Side-chain chemistry at the interface between a minibinder and MntR

A surface that mixes charged and aromatic side chains poses a problem of balance: a binder must cover the rings without stripping water from nearby charges that it cannot pair. The site considered here, on the transcriptional regulator MntR from Spirochaetota, spreads such a mixture over strands, loops and helices. The binder is an 87-residue minibinder, and each step alters the parent sequence, meaning the best design so far. All structures and binding outcomes described here are computed, and none is measured.

Target sequence: MTEALEDYVEAIYILRGKDKTPVRIKNLATYLNLNKTTVVAAVKRLKESNLVNQEHYGYIFLTEDGEKKAFEIYNRHKVLKAFLMEVVKVDEKTAEEEACKMEHILSQETIYKMNLMIKKKPILKETKPS

Starting binder sequence: SDELRAESRAIAEGMSPAKRERAYARVYNLRRQLNGGKPPPGAEPDEEEPDAEAIFRELLAYIEAASPEELRLYLEIFREVEAEPDQ

Predicted structure:
Amino acid sequence: MTEALEDYVEAIYILRGKDKTPVRIKNLATYLNLNKTTVVAAVKRLKESNLVNQEHYGYIFLTEDGEKKAFEIYNRHKVLKAFLMEVVKVDEKTAEEEACKMEHILSQETIYKMNLMIKKKPILKETKPS
Amino acid sequence: SDELRAESRAIAEGMSPAKRERAYARVYNLRRQLNGGKPPPGAEPDEEEPDAEAIFRELLAYIEAASPEELRLYLEIFREVEAEPDQ
Repeated sequence: MTEALEDYVEAIYILRGKDKTPVRIKNLATYLNLNKTTVVAAVKRLKESNLVNQEHYGYIFLTEDGEKKAFEIYNRHKVLKAFLMEVVKVDEKTAEEEACKMEHILSQETIYKMNLMIKKKPILKETKPS
Repeated sequence: SDELRAESRAIAEGMSPAKRERAYARVYNLRRQLNGGKPPPGAEPDEEEPDAEAIFRELLAYIEAASPEELRLYLEIFREVEAEPDQ
């Protein structure tokens, strides 16, 4: 259940995007490929945990705590995907699928160390061919 | 001013229903930000989805009631939304 709720928080963060467009139940249901009843129940749980509020026209807004949680989850996903692509060298589709499955079980220490490995870029990348 | 309001109205009138919904959502968020991160004054805690007529009516009402400062911010949103694909 906690892993499922994290997916909803991350989805809200992604769907609102840079322009911070408010998200509704229908947007979440479509994005996650779930029925509305399931999504309504999950949003109720997020409201009870003080991670989101629901307002006019059903617009969902992250609370301050929701923002912190969403940012943490989103960054964890990004680091793991980048590690799989750049260090392990799996293709983007595989990296995305496996990142989604793995991100909930890894410690922050593991993610931090993975991020350090990404920053060790190959020496050969930048120079012009001779 | 009257010029900013007329331009805002014209852009909103030319938008598709999908673009009006996106514009409305972004205006709602802006008004929320201007209200300290709380629901804008007069917003009903109604979780039902709006129809296209309600969106358009309310968007026009916001344009008519807006100060010149608010209109400049709304107009920026409208121009951005109009430049996006209709999807």

Modeling suggests that, upon R26K in step 1, the binder gains affinity. In binder helix 2, arginine forms a salt bridge with target D19 and a hydrogen bond to T21. Lysine keeps both but rests against T21 instead of D19, while binder N29 gains a hydrogen bond to the D19 backbone. The smaller cation may fit this target loop better. R26K is carried forward.

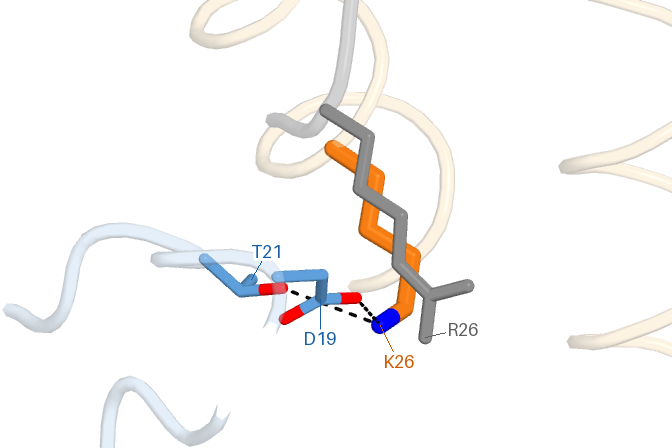
R26K beside target D19 and T21, with the old side chain gray, the new one orange and target residues blue. Here and below, any dashes link polar atoms that lie close in one sampled model; the discussion ignores those that don't recur across predictions.

In step 2, the combination E21Y, D46V and E58W appears to impair predicted binding severely. Binder E21 ordinarily pairs with target R24 and K26, while the binder's D46 backbone and E58 hydrogen-bond to target Y57. The variant cannot be placed reliably, so the loss of acidic partners is only a possible cause. The parent sequence stands.

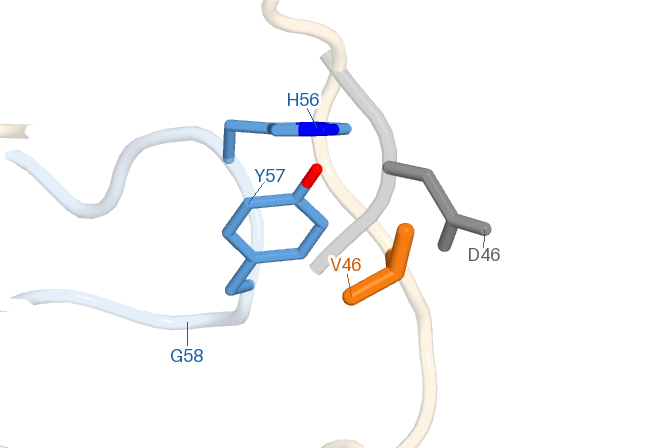
D46V beside target H56, Y57 and G58.

As for R32I, I55M and E58N in step 3, the binder ends up with far worse predicted binding, and the set is discarded. In the parent sequence, R32 forms a salt bridge with target E55 and lies against F61, while binder I55 and E58 contact target Y57. Isoleucine cannot supply that bridge, but the new pose is uncertain and no substitution can be singled out.

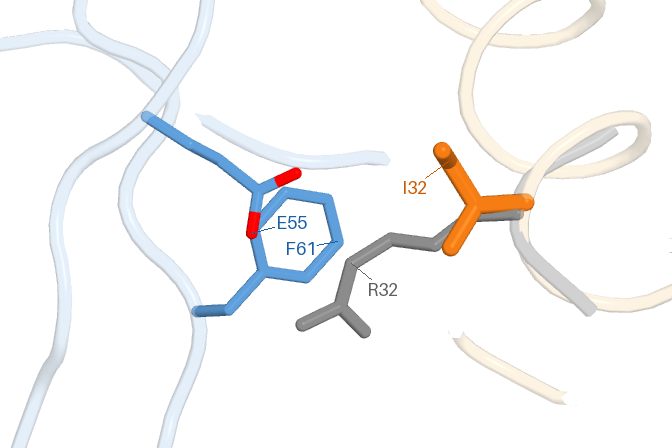
R32I overlaid on the parent pose, with target E55 and F61.

The computed verdict on R32E, E47R and E49Q in step 4 is a large loss, so none is kept. The original residues form salt bridges with target E55, K47 and R24, respectively. Reversing the first two charges and neutralizing the third plausibly trades attraction for repulsion, although no dependable structure shows this.

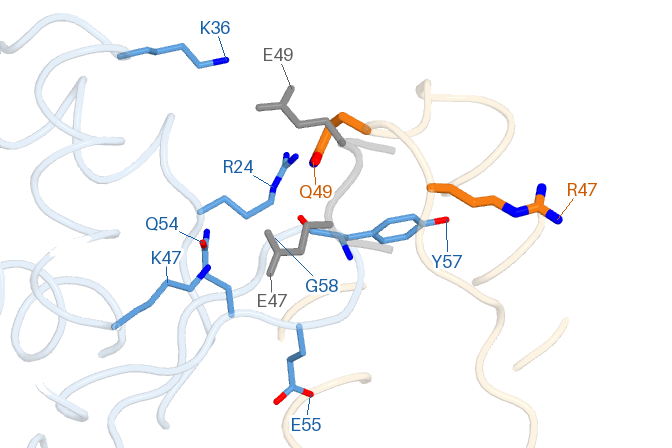
E47R and E49Q overlaid on the parent pose, near target R24, K36, K47 and Q54.

With A10R in step 5, predicted binding stays about level. This position in binder helix 1 makes no lasting target contact with either side chain, so the added charge presumably finds no partner. Alanine is retained.

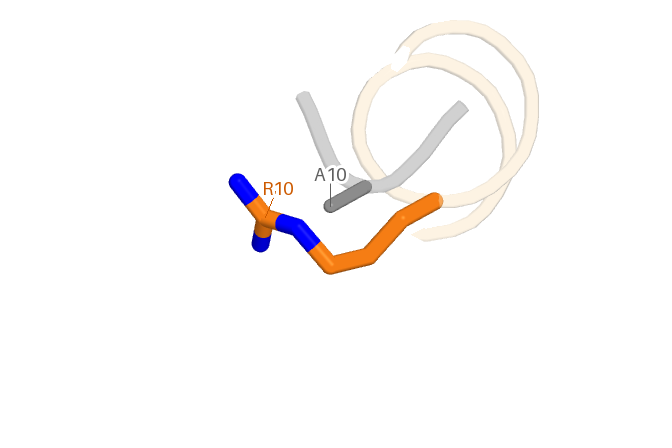
A10R, with no target residue close enough to draw.

Once R32K is introduced in step 6, the binder is expected to bind much as before. Lysine preserves the salt bridge with target E55 and the packing against F61, suggesting that a positive charge on a long aliphatic stem suffices. The parent sequence keeps arginine.

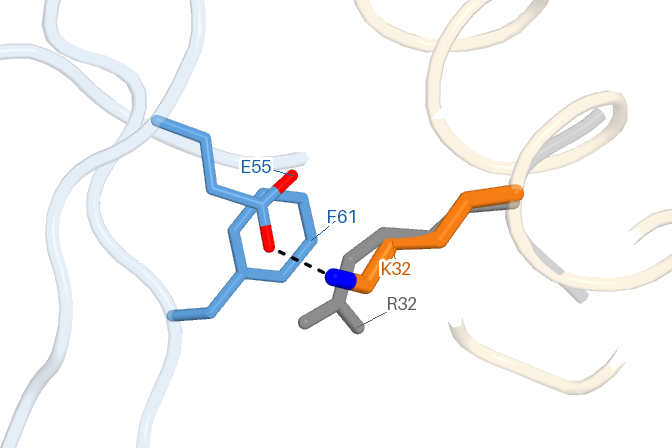
R32K beside target E55 and F61.

Modeling suggests that, upon E21P, D46Q and E47D in step 7, the binder loses affinity. Proline gives up the salt bridges to target R24 and K26 and may disturb helix 2. In the binder loop, Q46 bonds to the backbone of target G58 in place of Y57, and D47 loses the bridge to target K47. These effects are not separated here, and the set is dropped.

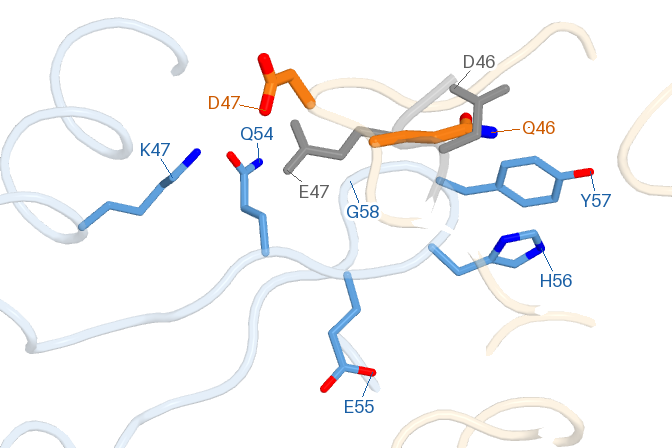
D46Q and E47D near target K47, Q54, Y57 and G58.

Y28L, in step 8, appears to impair modeled binding greatly. The helix 2 tyrosine hydrogen-bonds to target E55 and nestles among H56, Y59 and F61, whereas leucine reaches only P22 and Y59. Hydrogen bonds from binder Y24 to target H56 and from binder K26 to target T21 also disappear. Contacts gained elsewhere evidently cannot replace a ring that offers both aromatic packing and a hydroxyl, and tyrosine stays.

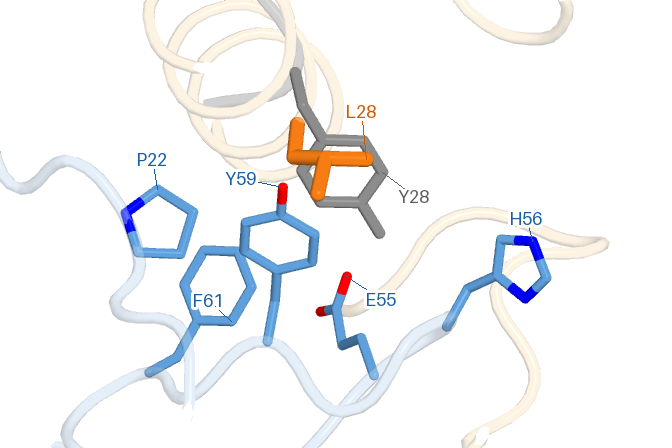
Y28L among target P22, E55, H56, Y59 and F61.

As for Y28N, N29V and E49R in step 9, the binder ends up binding far worse in the model, and the parent sequence is unchanged. The set removes the binder's Y28 ring, the N29 amide that bonds to the target D19 backbone, and the E49 charge now paired with target R24. No trustworthy pose emerges, though step 8 suggests that losing the ring could be enough.

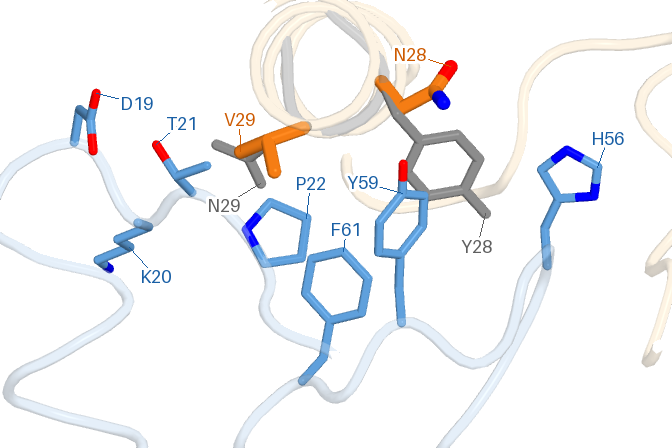
Y28N and N29V overlaid on the parent pose, near target D19, P22, H56, Y59 and F61.

The prediction for E44Q in step 10 is essentially no change. This binder loop residue hydrogen-bonds to target H56 through its backbone, which glutamine also does, so its charge probably matters little. The substitution is not kept.

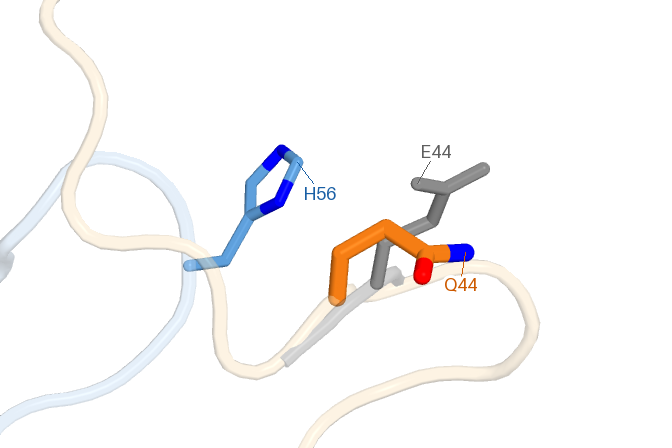
E44Q beside target H56.

With Y24W, R32E and D46S in step 11, predicted binding falls sharply, and the set is rejected. Binder Y24 normally hydrogen-bonds to target H56 and lies against Y57 and Y59, while binder D46 pairs with the target Y57 backbone. Tryptophan might crowd these rings, and binder E32 might repel target E55, as in step 4, but the variant's placement is unresolved.

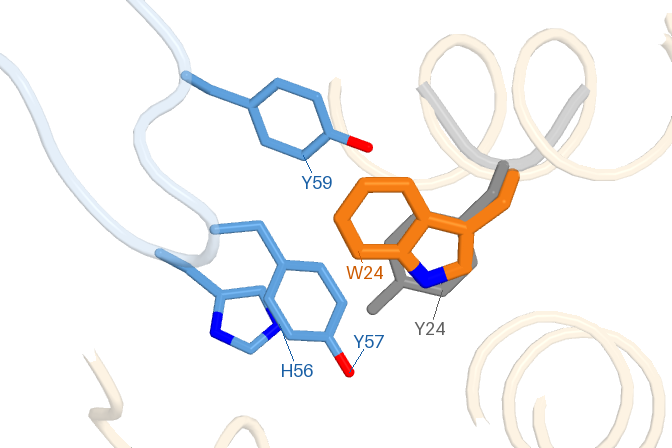
Y24W overlaid on the parent pose, with target H56, Y57 and Y59.

Once E47D is made alone in step 12, the binder is predicted to hold the target about as before. The shorter acid loses the bridge to target K47 and the packing against Q54, while binder D46 gains hydrogen bonds to the target backbone at Y57 and G58. The bridge thus seems dispensable, which points toward E21P or D46Q for the loss in step 7. Glutamate remains.

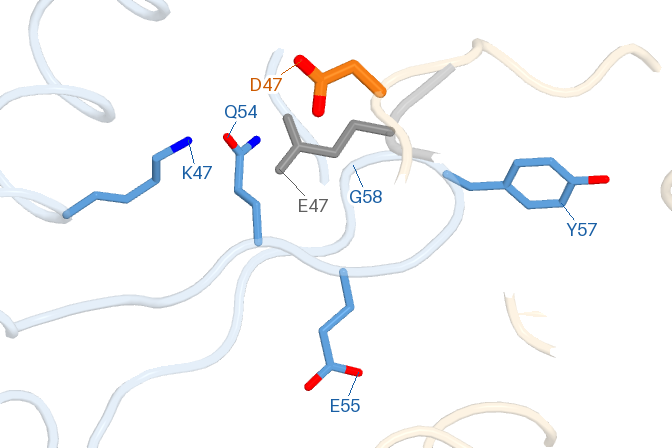
E47D near target K47, Q54, Y57 and G58.

Modeling suggests that, upon E48M in step 13, the binder roughly retains its affinity. Either side chain at this loop position only grazes target Y57, and binder E47 loses its packing against target G58 at no evident cost. Methionine is not carried forward.

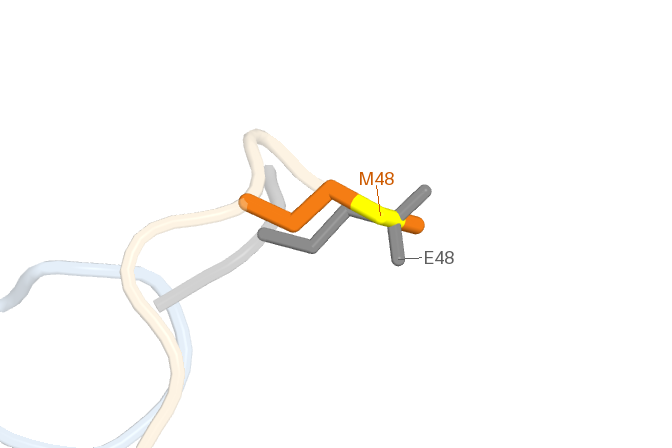
E48M, with no target residue near enough to show.

In step 14, the combination Y24H, E47T and E64D appears to improve predicted binding. Binder H24 still lies against target Y57 and Y59, but hydrogen-bonds to Y59 instead of H56. Binder E58 moves its hydrogen bond from target Y57 to H56, and the binder A25 backbone gains one to target Y59. Binder T47 gives up the bridge to target K47, and position 64 in helix 3 has no steady contact before or after. The smaller ring may allow a better polar network, but no variant isolates it. All three substitutions enter the parent sequence.

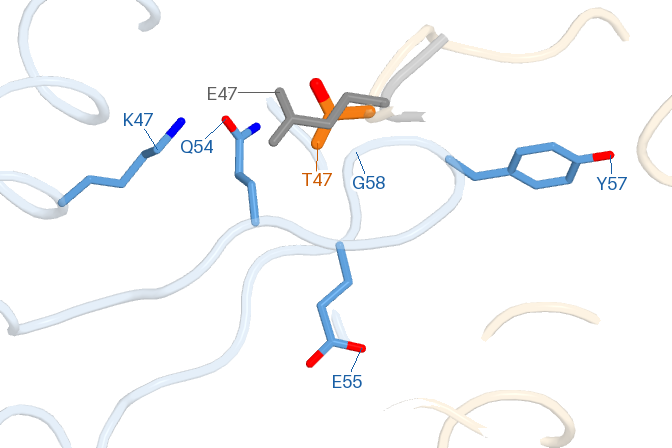
E47T near target K47, Q54, E55, Y57 and G58.

As for A25L in step 15, the binder ends up with weaker computed binding. Alanine in helix 2 fits against target P22 and Y59. Leucine also reaches T21 and R24, but binder K26 loses its hydrogen bond and packing with target T21. The extra bulk seems to displace a useful neighbor, and alanine is kept.

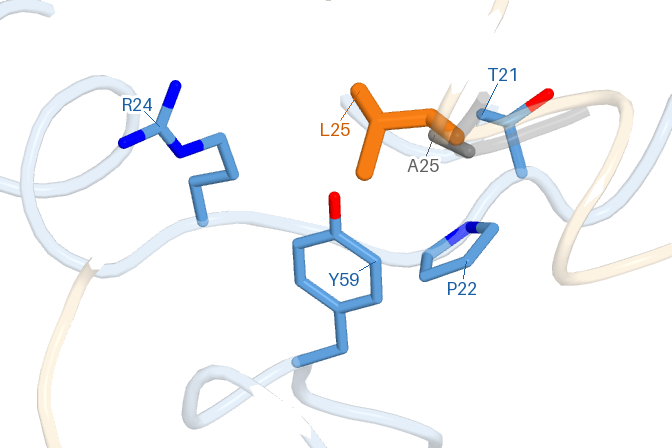
A25L among target T21, P22, R24 and Y59.

The modeled result for E21Q, K26L and A43N in step 16 is a large loss, and the set is discarded. It neutralizes the binder charges that pair with target R24, K26 and D19, and enlarges the loop alanine resting on target H56. Lost salt bridges are a reasonable explanation, though there is no reliable pose to confirm it.

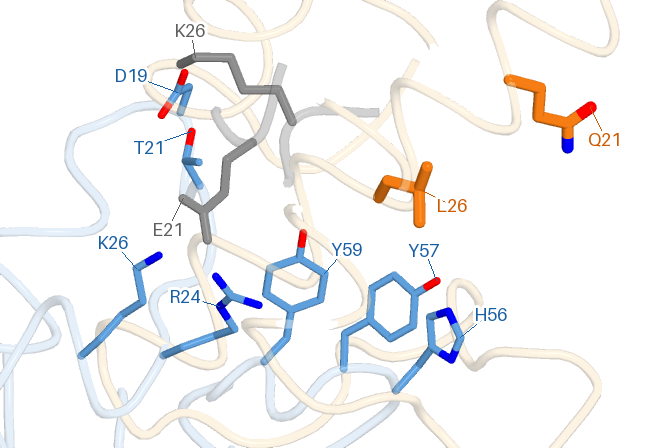
E21Q and K26L overlaid on the parent pose, near target D19, T21, R24 and K26.

With A25R, E48V and E58D in step 17, expected binding goes down, so the parent sequence stands. Binder R25 spreads onto target T21 and R24 and bonds to the P22 backbone, while binder E21 loses its bridge to target K26. Binder D58 bonds to target Y57 instead of H56 and no longer packs against either, and binder V48 remains peripheral. Crowding at position 25 would agree with step 15, but the shortened acid may also contribute.

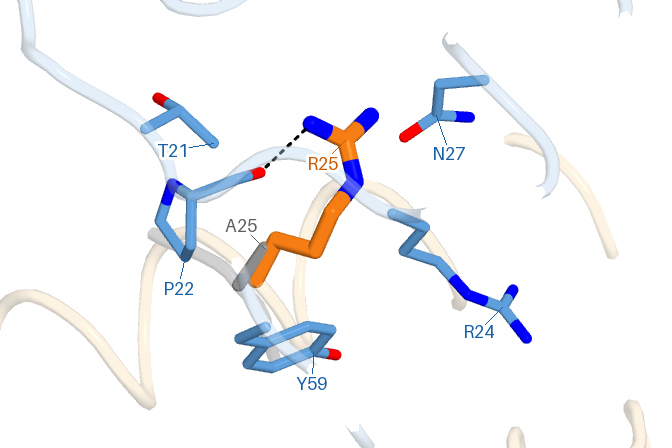
A25R near target T21, P22, R24 and Y59.

Once K26R is introduced in step 18, the binder is predicted to bind more loosely. Arginine still touches target T21 but lacks lysine's hydrogen bond to it and the salt bridge with D19. Together with step 1, this suggests that the cation's shape matters as well as its charge. Lysine is retained.

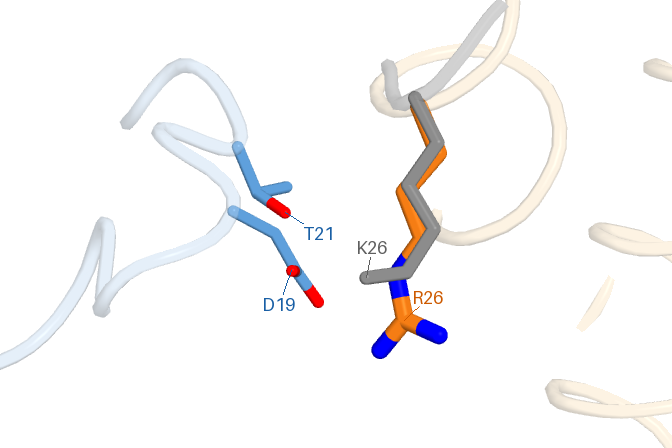
K26R beside target D19 and T21.

A54Y, in step 19, appears to have little effect on predicted binding. Tyrosine in binder helix 3 packs against target Y57, which alanine scarcely reaches, but binder E58 leaves target H56 and bonds to Y57. Gain and loss may cancel, and alanine stays.

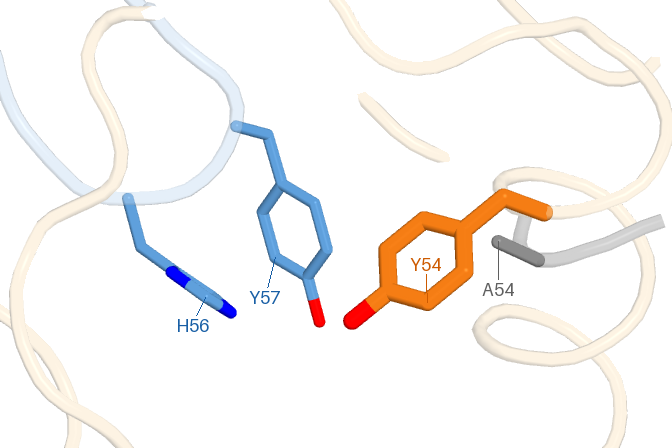
A54Y beside target H56 and Y57.

The best design overall carries R26K, Y24H, E47T and E64D. Its interface is modeled with confidence, and it is predicted to bind far better than the starting design.

Final binder sequence: SDELRAESRAIAEGMSPAKRERAHAKVYNLRRQLNGGKPPPGAEPDTEEPDAEAIFRELLAYIDAASPEELRLYLEIFREVEAEPDQ

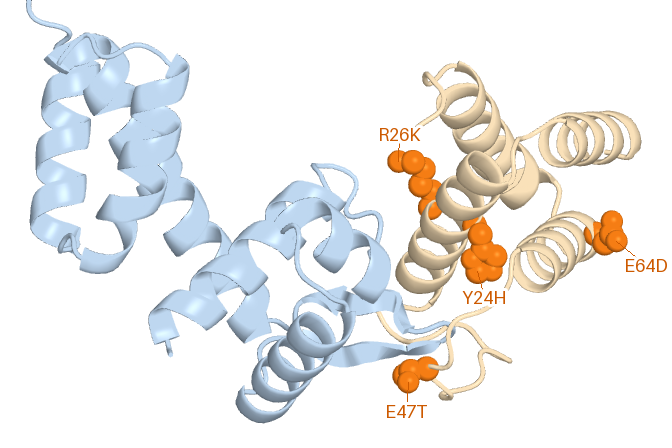
The final complex, with the target pale blue, the binder pale orange and side chains that differ from the start as orange spheres.

The predictions favor an interface carried by binder helix 2. Position 28 calls for tyrosine, which packs among target H56, Y59 and F61 and bonds to E55. Binder position 25 is best left as alanine against target P22 and Y59, and binder position 26 favors lysine over arginine for target D19 and T21. The favored designs also keep an acid at binder position 21 for target R24 and K26, asparagine at 29 for the target loop backbone, and arginine at 32 for target E55 and F61, where lysine serves about equally. Histidine at binder position 24 suits target Y57 and Y59, although its support comes from a combined step.

Outside this helix, binder P39, A43, P50, I55, E58 and the E44 backbone cover target E55 through Y57, while the single substitutions tried at binder positions 10, 44, 47, 48 and 54 make little predicted difference. The models disfavor replacing the binder's ring at 28 with leucine and adding bulk at 25. On the less direct evidence of combined substitutions, they also disfavor removing or reversing its charges at 21, 26 and 32.